# Substitutions in an antibody Fv directed at Shewanella violacea CspA

This site on the cold shock-like protein CspA from Shewanella violacea mixes exposed phenylalanines with acidic and basic side chains. A binder must cover the aromatic rings without burying the neighbouring charges unpaired.

Target sequence: MSDSNTGTVKWFNEDKGFGFLTQDNGGADVFVHFRAIASEGFKTLDEGQKVTFEVEQGPKGLQASNVIAL

Starting Fv: VH: QVQLVQSGAEVKKPGSSVKVSCKASGYTKRLKAAHWVRQAPGQGLEWMGEIGIKDGKADYNQRFKGRVTITADESTSTAYMELSSLRSEDTAVYYCARYLLYNDEYYMIWGQGTLVTVSS VL: DIVMTQTPLSLSVTPGQPASISCRSSQSLENEFGISLLHWYLQKPGQSPQLLIYEASNRFSGVPDRFSGSGSGTDFTLKISRVEAEDVGVYYCMQTLDGPLTFGQGTKLEIK

Folding the sequences together gives this model.
């Protein structure tokens, strides 16, 4: 069974619709596009917010999916 | 829902100033920046600048530097654009706009526009 | 400033025929994360601009699938596979990569 990673929002720019997450496991920072945020309605992430997410390989490096704020 | 409502049309003399307001309603704590864009009659769109609603930091298109001042009032969710030393070339519809991230949609919402006419 | 150049500046199209609008930027609109920060808007007569395509190729919800966007780097295209009367207006490309945000000159689409 593959479970979600945990980490923290490094920054998120709502005007551009993306940001970066740090991983608690010490891995590389992970790109997050707003569509990867699992909530419905207005989507935003705040710097320092705790999150769970899955990591996959994107065009320019690691990217997140199924991002859930804790 | 979020709506942007702008102040009404204005007629101004050359050399004067105009201040246009843009009030957000609805789920306003999700909007962090406001943009100002103008459109002269029969012309294209021209970005004037932006402001962060919470931190009050503005960035300006250099073409307007020294004549435009953009401010915001977080408590009323209102942004303002003031253009000074008006010239006839400043006759335009002035729009405010803000980005929204809602579900899987990324888009800019626009106010209804404010016509500013500069004539002697 | 990033200069955005649209061609053509006007189109007169028979209903049901395709249309194609080009937008070329003075520098790449791809950010360091691989996202093309290029967007297409339609301004219908008397209205505020409305979004058609964001990030080069993503169709905004409710926009008919006859609209499509493509391109990367400095060269982008908006296509309408079958033009309808409701498509009249001025089409703008806009970049959000770097300030000042800049628009193409607009392409006026008319029905002949």
């Amino acid at each position: 069974m593959s479970d979600s990673n945990t980490g923290t929002v490094k920054w998120f720019n709502e005007d551009k619709g993306f940001g970066f997450l740090t991983q608690d496991n010490g891995g590389a920072d992970v790109f997050v596009h707003f569509r990867a945020i699992a909530s419905e309605g207005f989507k935003t992430l705040d710097e320092g917010q705790k999150v769970t997410f899955e990591v996959e390989q994107g065009p320019k490096g690691l990217q997140a999916s199924n991002v859930i704020a804790l | 829902q979020v709506q942007l409502v702008q102040s009404g049309a204005e007629v101004k003399k050359p050399g004067s100033s105009v201040k246009v307001s843009c009030k957000a309603s609805g789920y306003t704590k999700r909007l962090k920046a406001a943009h100002w864009v103008r459109q002269a009659p029969g012309q294209g769109l021209e970005w004037m600048g932006e402001i962060g609603i919470k931190d009050g930091k503005a960035d300006y298109n250099q073409r307007f530097k020294g004549r435009v001042t953009i401010t915001a009032d977080e408590s009323t969710s209102t942004a303002y654009m003031e253009l000074s030393s008006l010239r006839s070339e400043d006759t335009a519809v002035y729009y405010c706009a803000r980005y929204l991230l809602y579900n899987d949609e990324y888009y800019m919402i626009w106010g209804q526009g404010t016509l500013v006419t500069v004539s002697s | 400033d990033i200069v955005m150049t649209q061609t053509p500046l006007s189109l007169s199209v028979t209903p049901g025929q395709p249309a194609s609008i080009s937008c070329r930027s003075s520098q790449s609109l791809e950010n360091e994360f691989g996202i093309s920060l290029l967007h297409w808007y339609l301004q219908k007569p008397g209205q505020s601009p409305q979004l058609l395509i964001y990030e080069a190729s993503n169709r905004f919800s409710g926009v008919p699938d006859r609209f499509s966007g493509s391109g990367s780097g400095t060269d982008f295209t908006l296509k309408i596979s079958r033009v309808e009367a409701e498509d009249v207006g001025v089409y703008y490309c806009m970049q959000t990569l770097d300030g000042p945000l800049t628009f193409g000159q607009g392409t006026k689409l008319e029905i002949k």

Binder residues carry H: (heavy chain) or L: (light chain), and target residues have no prefix. Numbering is sequential along each chain. All structures and outcomes are computer predictions rather than measurements, with binding judged by a model's score for the interface. Each trial modifies the parent, the best design so far.

## Trial 1: H:K32R

Computed binding goes down with H:K32R. The parent's CDR-H1 lysine lies against E14 and forms a salt bridge with D46. Arginine keeps the charge, but the variant cannot be placed reliably, leaving the loss unexplained.

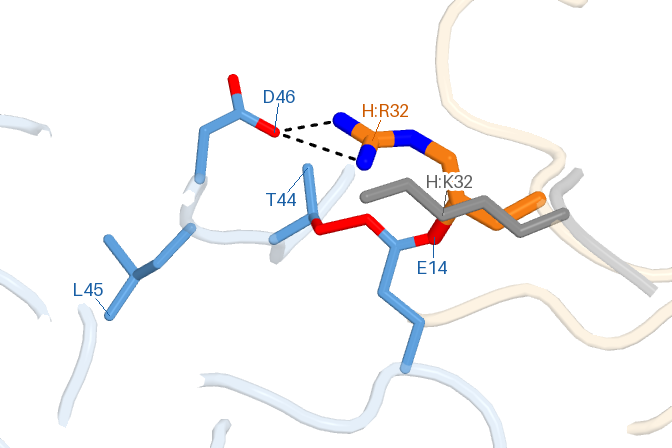
H:K32R near E14, T44 and D46, with the old side chain gray, the new one orange and target residues blue. These views use one predicted model apiece and draw its polar contacts as dashes; the text follows the consensus of the predictions, so the two can differ.

## Trial 2: H:Y27M, L:G34M, L:E55N

This combination is inferior by the score. In the parent, H:Y27 rests on F42, L:G34 grazes K60 and L:E55 hydrogen-bonds to H33. Losing a ring, glycine's flexibility or a charge could each matter, but there is no dependable structure to consult.

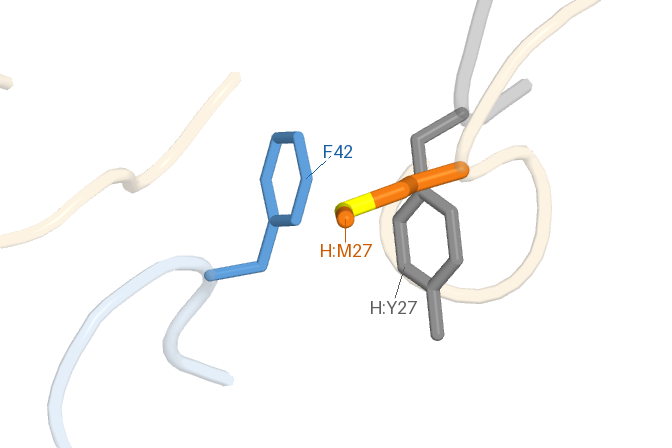
H:Y27M beside F42.

## Trial 3: H:Y27I, H:H35F, L:Y54D

The modelled interaction gets weaker. The substitutions remove the ring on F42, a histidine at the edge of D15 and a framework tyrosine hydrogen-bonded to R35. Aspartate complements arginine in charge but may be too short here; the new geometry is uncertain.

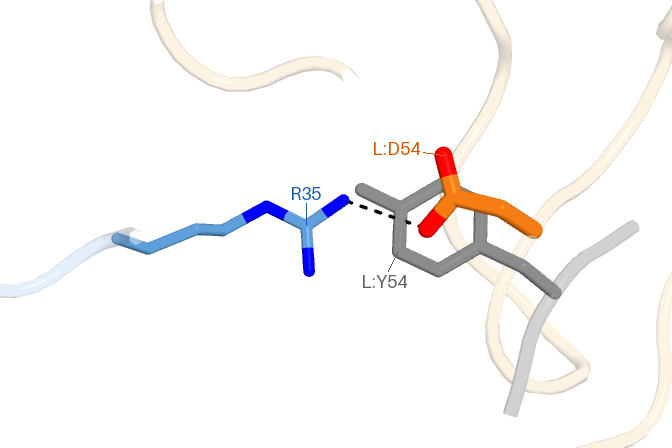
L:Y54D beside R35.

## Trial 4: L:F33Y

Computed binding is essentially unchanged by L:F33Y, so the parent stays. The CDR-L1 phenylalanine contacts F18, F20 and F31, whereas tyrosine trades F18 for K60. Other contacts shift, with H:R30 leaving F42 and pairing with D46, to no evident net benefit.

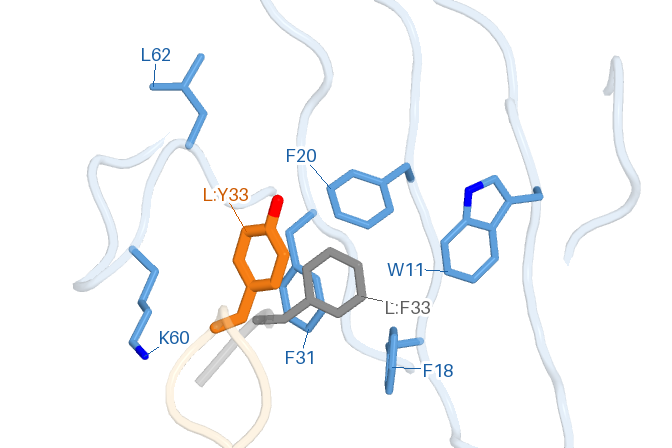
L:F33Y among F18, F20, F31 and K60.

## Trial 5: H:H35Y, H:N103T, L:E32K

By the score, this variant is inferior. H:H35 and L:E32 only skim D15 and K60, respectively, while H:N103 in CDR-H3 hydrogen-bonds to G41 and K43. Branched threonine might distort that arrangement, although no trustworthy structure emerges and any of the substitutions could be responsible.

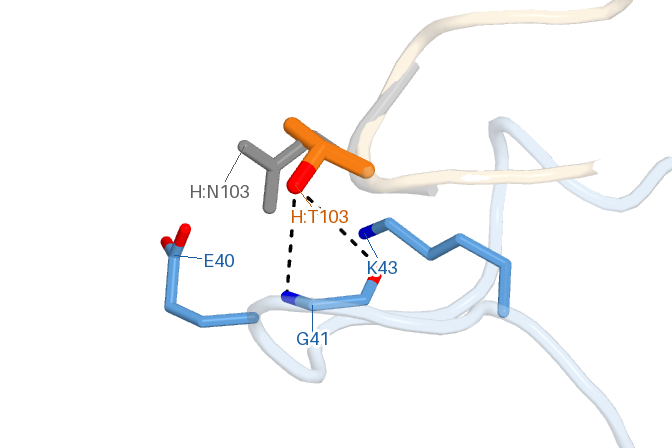
H:N103T near E40, G41 and K43.

## Trial 6: H:K32R, H:N103G, L:F33Q

Together these substitutions make the modelled interaction weaker. They alter the residues that engage D46, the G41 backbone and the aromatic patch around F31, and the new contacts are unresolved. H:K32R is already unfavorable alone, so little can be concluded about its companions.

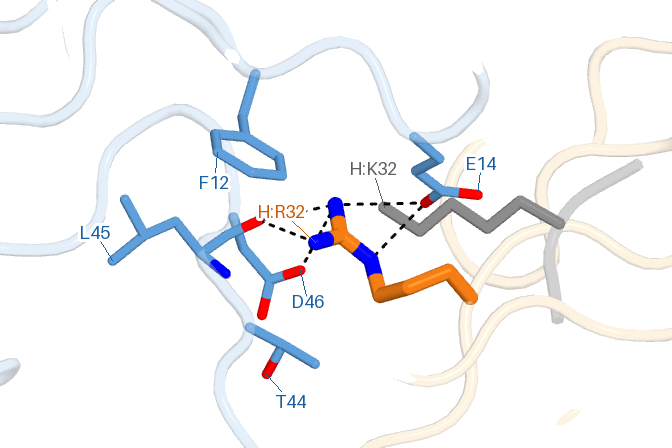
H:K32R near F12, E14, T44 and D46.

## Trial 7: H:A33K, H:E105D, L:F33Q

Computed binding goes up, and this variant becomes the parent. Where alanine scarcely reaches D15, H:K33 forms a salt bridge. H:D105 stays marginal to F34, and L:Q33 keeps only F31 of the former aromatic partners. Nearby, H:Y106 settles against D15 and L:L37 against K16.

The new lysine plausibly helps by offsetting repulsion between D15 and the nearby H:E50, but its effect is not isolated.

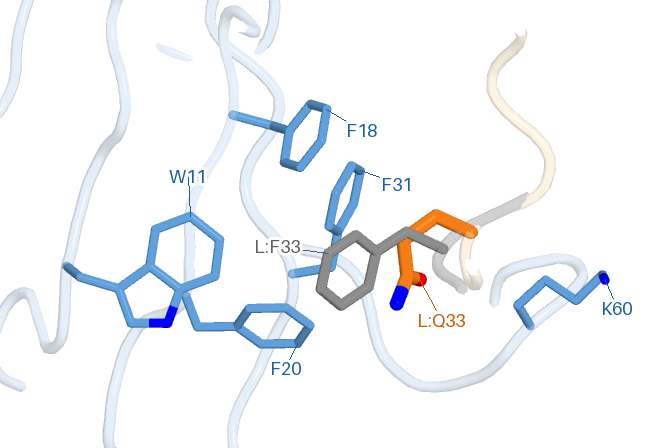
L:F33Q among F18, F20 and F31.

## Trial 8: H:R30N, H:Y102N, L:N58E

The modelled interaction gets much weaker. In the parent, H:R30 and H:Y102 both lean on F42, the tyrosine also covers G41, and L:N58 brushes R35. Short, polar asparagines would probably cover F42 poorly, though the variant has no reliable placement to confirm this.

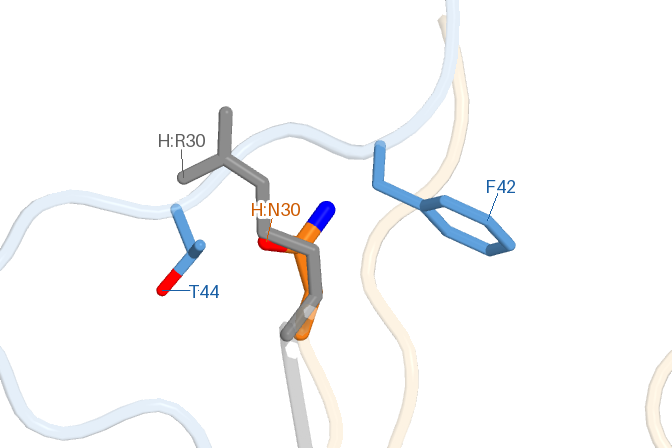
H:R30N near F42 and T44.

## Trial 9: H:K33A, L:Q33N, L:L101I

The result is inferior by the score. Alanine cannot keep the salt bridge to D15, L:Q33N shortens the side chain on F31, and L:L101 has no consistent target contact to lose. The outcome fits a useful role for H:K33, but the complex is too uncertain to assign a cause.

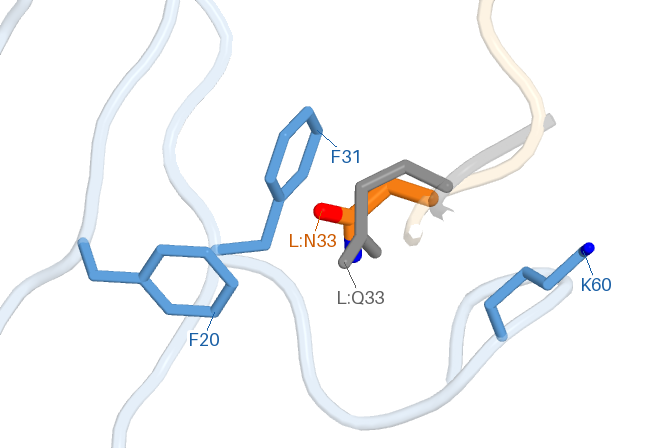
L:Q33N near F20, F31 and K60.

## Trial 10: H:Y99F

H:Y99F is superior by the score and is carried forward. Either ring at this CDR-H3 position lies against D15, so the contacts do not explain the gain. One possibility is that removing the hydroxyl avoids the cost of partly burying a polar group.

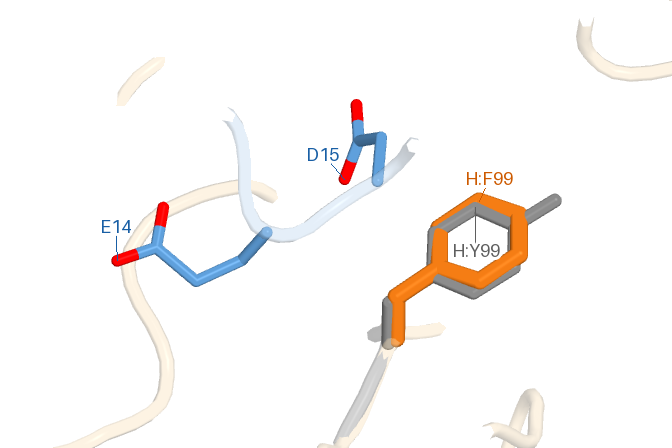
H:Y99F beside E14 and D15.

## Trial 11: H:K32R, H:Y106L, L:I35L

Computed binding holds level, and the parent is retained. H:R32 preserves the lysine's current salt bridges to E14 and D46 and its hydrogen bonds to T44 and L45. H:L106 keeps F34 but gives up D15 and K16, while L:L35 keeps H33 and exchanges F31 for F18. The effect of arginine at H:32 thus appears to depend on its surroundings.

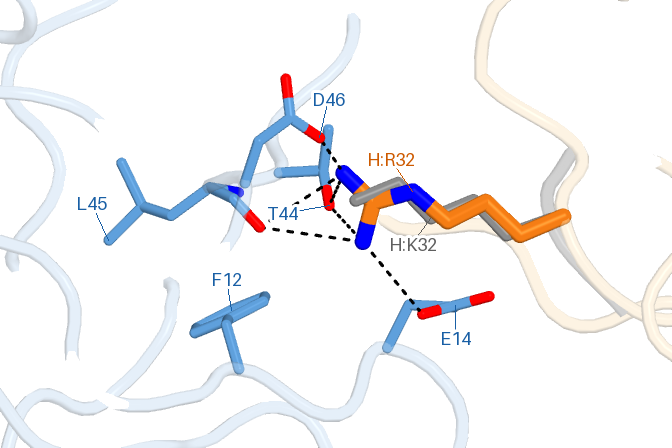
H:K32R with E14, T44, L45 and D46.

## Trial 12: H:D104N

H:D104N is comparable by the score and is not adopted. The salt bridge to K43 becomes a hydrogen bond and the R35 contacts persist, although H:K32 loses its ion pair with E14. A neutral polar group seems sufficient at this CDR-H3 position.

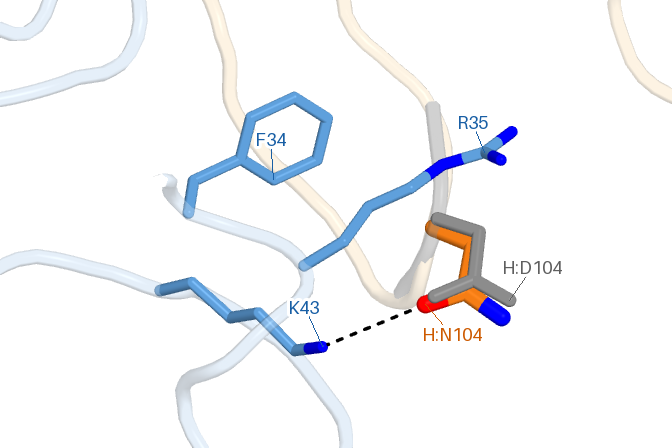
H:D104N near F34, R35 and K43.

## Trial 13: H:Y27R, H:N103D, L:N31V

The modelled interaction is about as strong as before, so the parent stands. Each new residue keeps its predecessor's partners: F42 for H:R27, G41 and K43 for H:D103, and F18 for L:V31. Salt bridges appear from H:R30 to D46 and from L:E30 to K60, perhaps offset as H:K32 loses its polar bonds to E14 and T44.

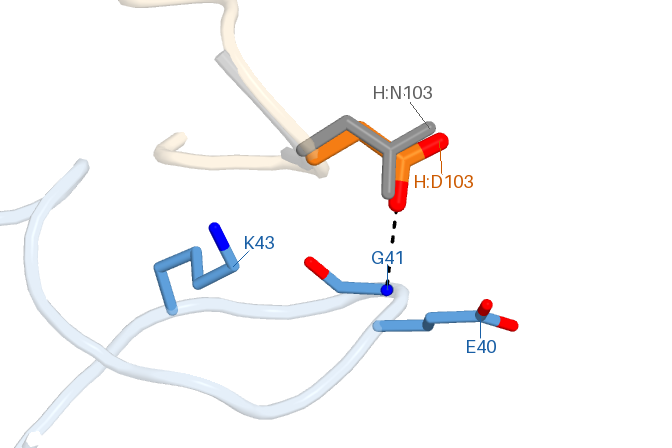
H:N103D near E40, G41 and K43.

## Trial 14: H:L100V, H:Y106L, L:L37F

The modelled interaction gets stronger, and these substitutions enter the parent. The smaller H:V100 still meets F42. H:L106 loses the tyrosine's contacts with D15 but holds K16 and F34, and L:F37 spans K16 as well as F18. H:R98 replaces H:K32 in the salt bridge to E14.

A larger ring at L:37 may complement the smaller residue at H:106 around the aliphatic stem of K16. H:Y106L also occurs in a neutral combination, and no substitution can be credited alone.

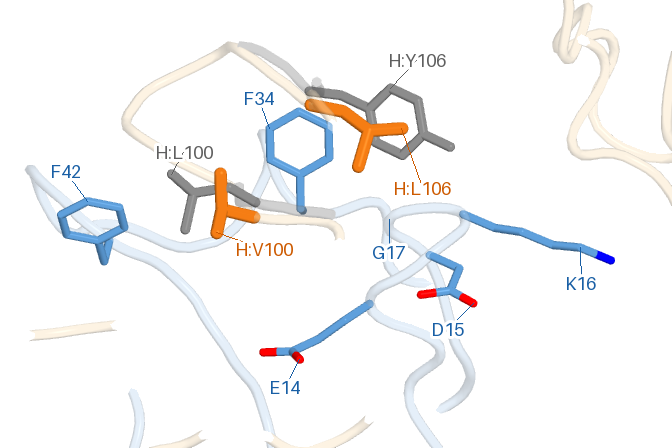
H:Y106L and H:L100V with D15, K16, F34 and F42.

## Trial 15: H:L101Y, H:N103Q, L:E55T

Computed binding goes down sharply. H:Y101 gains hydrogen bonds to the backbone from E14 to G17 but loses leucine's contact with F12. H:Q103 drops a hydrogen bond to G41, L:T55 lacks even glutamate's glancing contacts, and the H:R98 salt bridge to E14 disappears. The added hydrogen bonds apparently cannot repay a disturbed fit, though the individual effects are not separated.

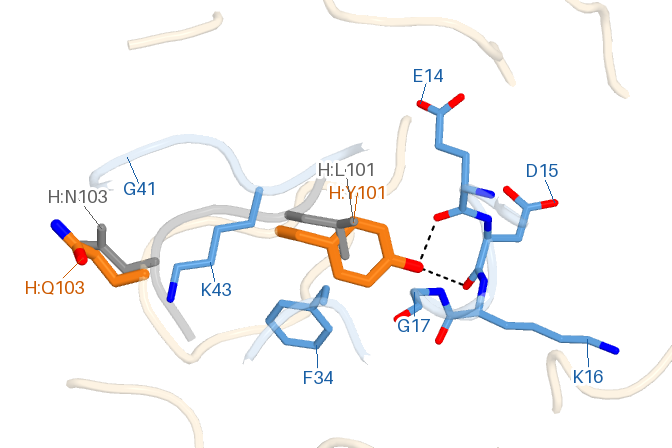
H:L101Y and H:N103Q with E14 to G17, F34, G41 and K43.

## The resulting design

The best design is that of trial 14, which is far superior to the start by the score and has a moderately confident predicted interface. It carries H:A33K, H:Y99F, H:L100V, H:E105D, H:Y106L, L:F33Q and L:L37F.

Final Fv: VH: QVQLVQSGAEVKKPGSSVKVSCKASGYTKRLKKAHWVRQAPGQGLEWMGEIGIKDGKADYNQRFKGRVTITADESTSTAYMELSSLRSEDTAVYYCARFVLYNDDLYMIWGQGTLVTVSS VL: DIVMTQTPLSLSVTPGQPASISCRSSQSLENEQGISFLHWYLQKPGQSPQLLIYEASNRFSGVPDRFSGSGSGTDFTLKISRVEAEDVGVYYCMQTLDGPLTFGQGTKLEIK

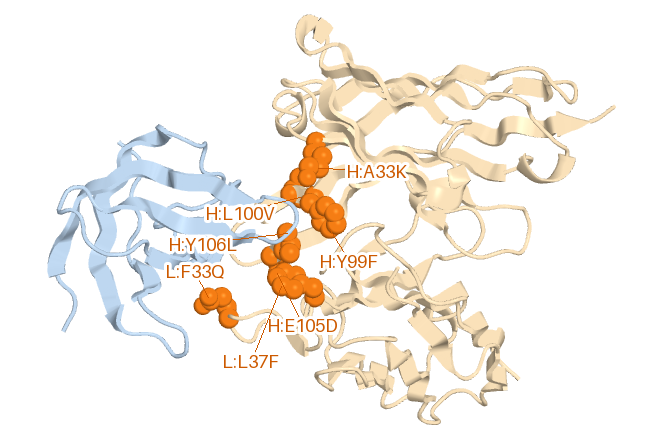
The whole final complex, with the target pale blue, the binder pale orange and side chains that differ from the start as orange spheres.

## What the predictions favor

The predictions favor an interface centred on CDR-H3, with leucine at H:101 against F12 and F34, and short polar residues at H:103 and H:104 bonding to G41, K43 and R35. Asparagine and aspartate both appear acceptable at these polar positions. F42 is surrounded by nonpolar surface from H:V2, H:Y27, H:V100 and H:Y102.

The acidic E14, D15 and D46 are matched by the cations H:R98, H:K33 and H:K32, respectively. Beside D15, phenylalanine is preferred to tyrosine at H:99, the only gain traced to a single substitution. Hydrophobic H:L106 and L:F37 flank K16, while L:33 need not be aromatic.

The changes to avoid, judging from combined substitutions, are small polar residues around F42, larger side chains at H:101 and H:103, and loss of the positive charge facing D15.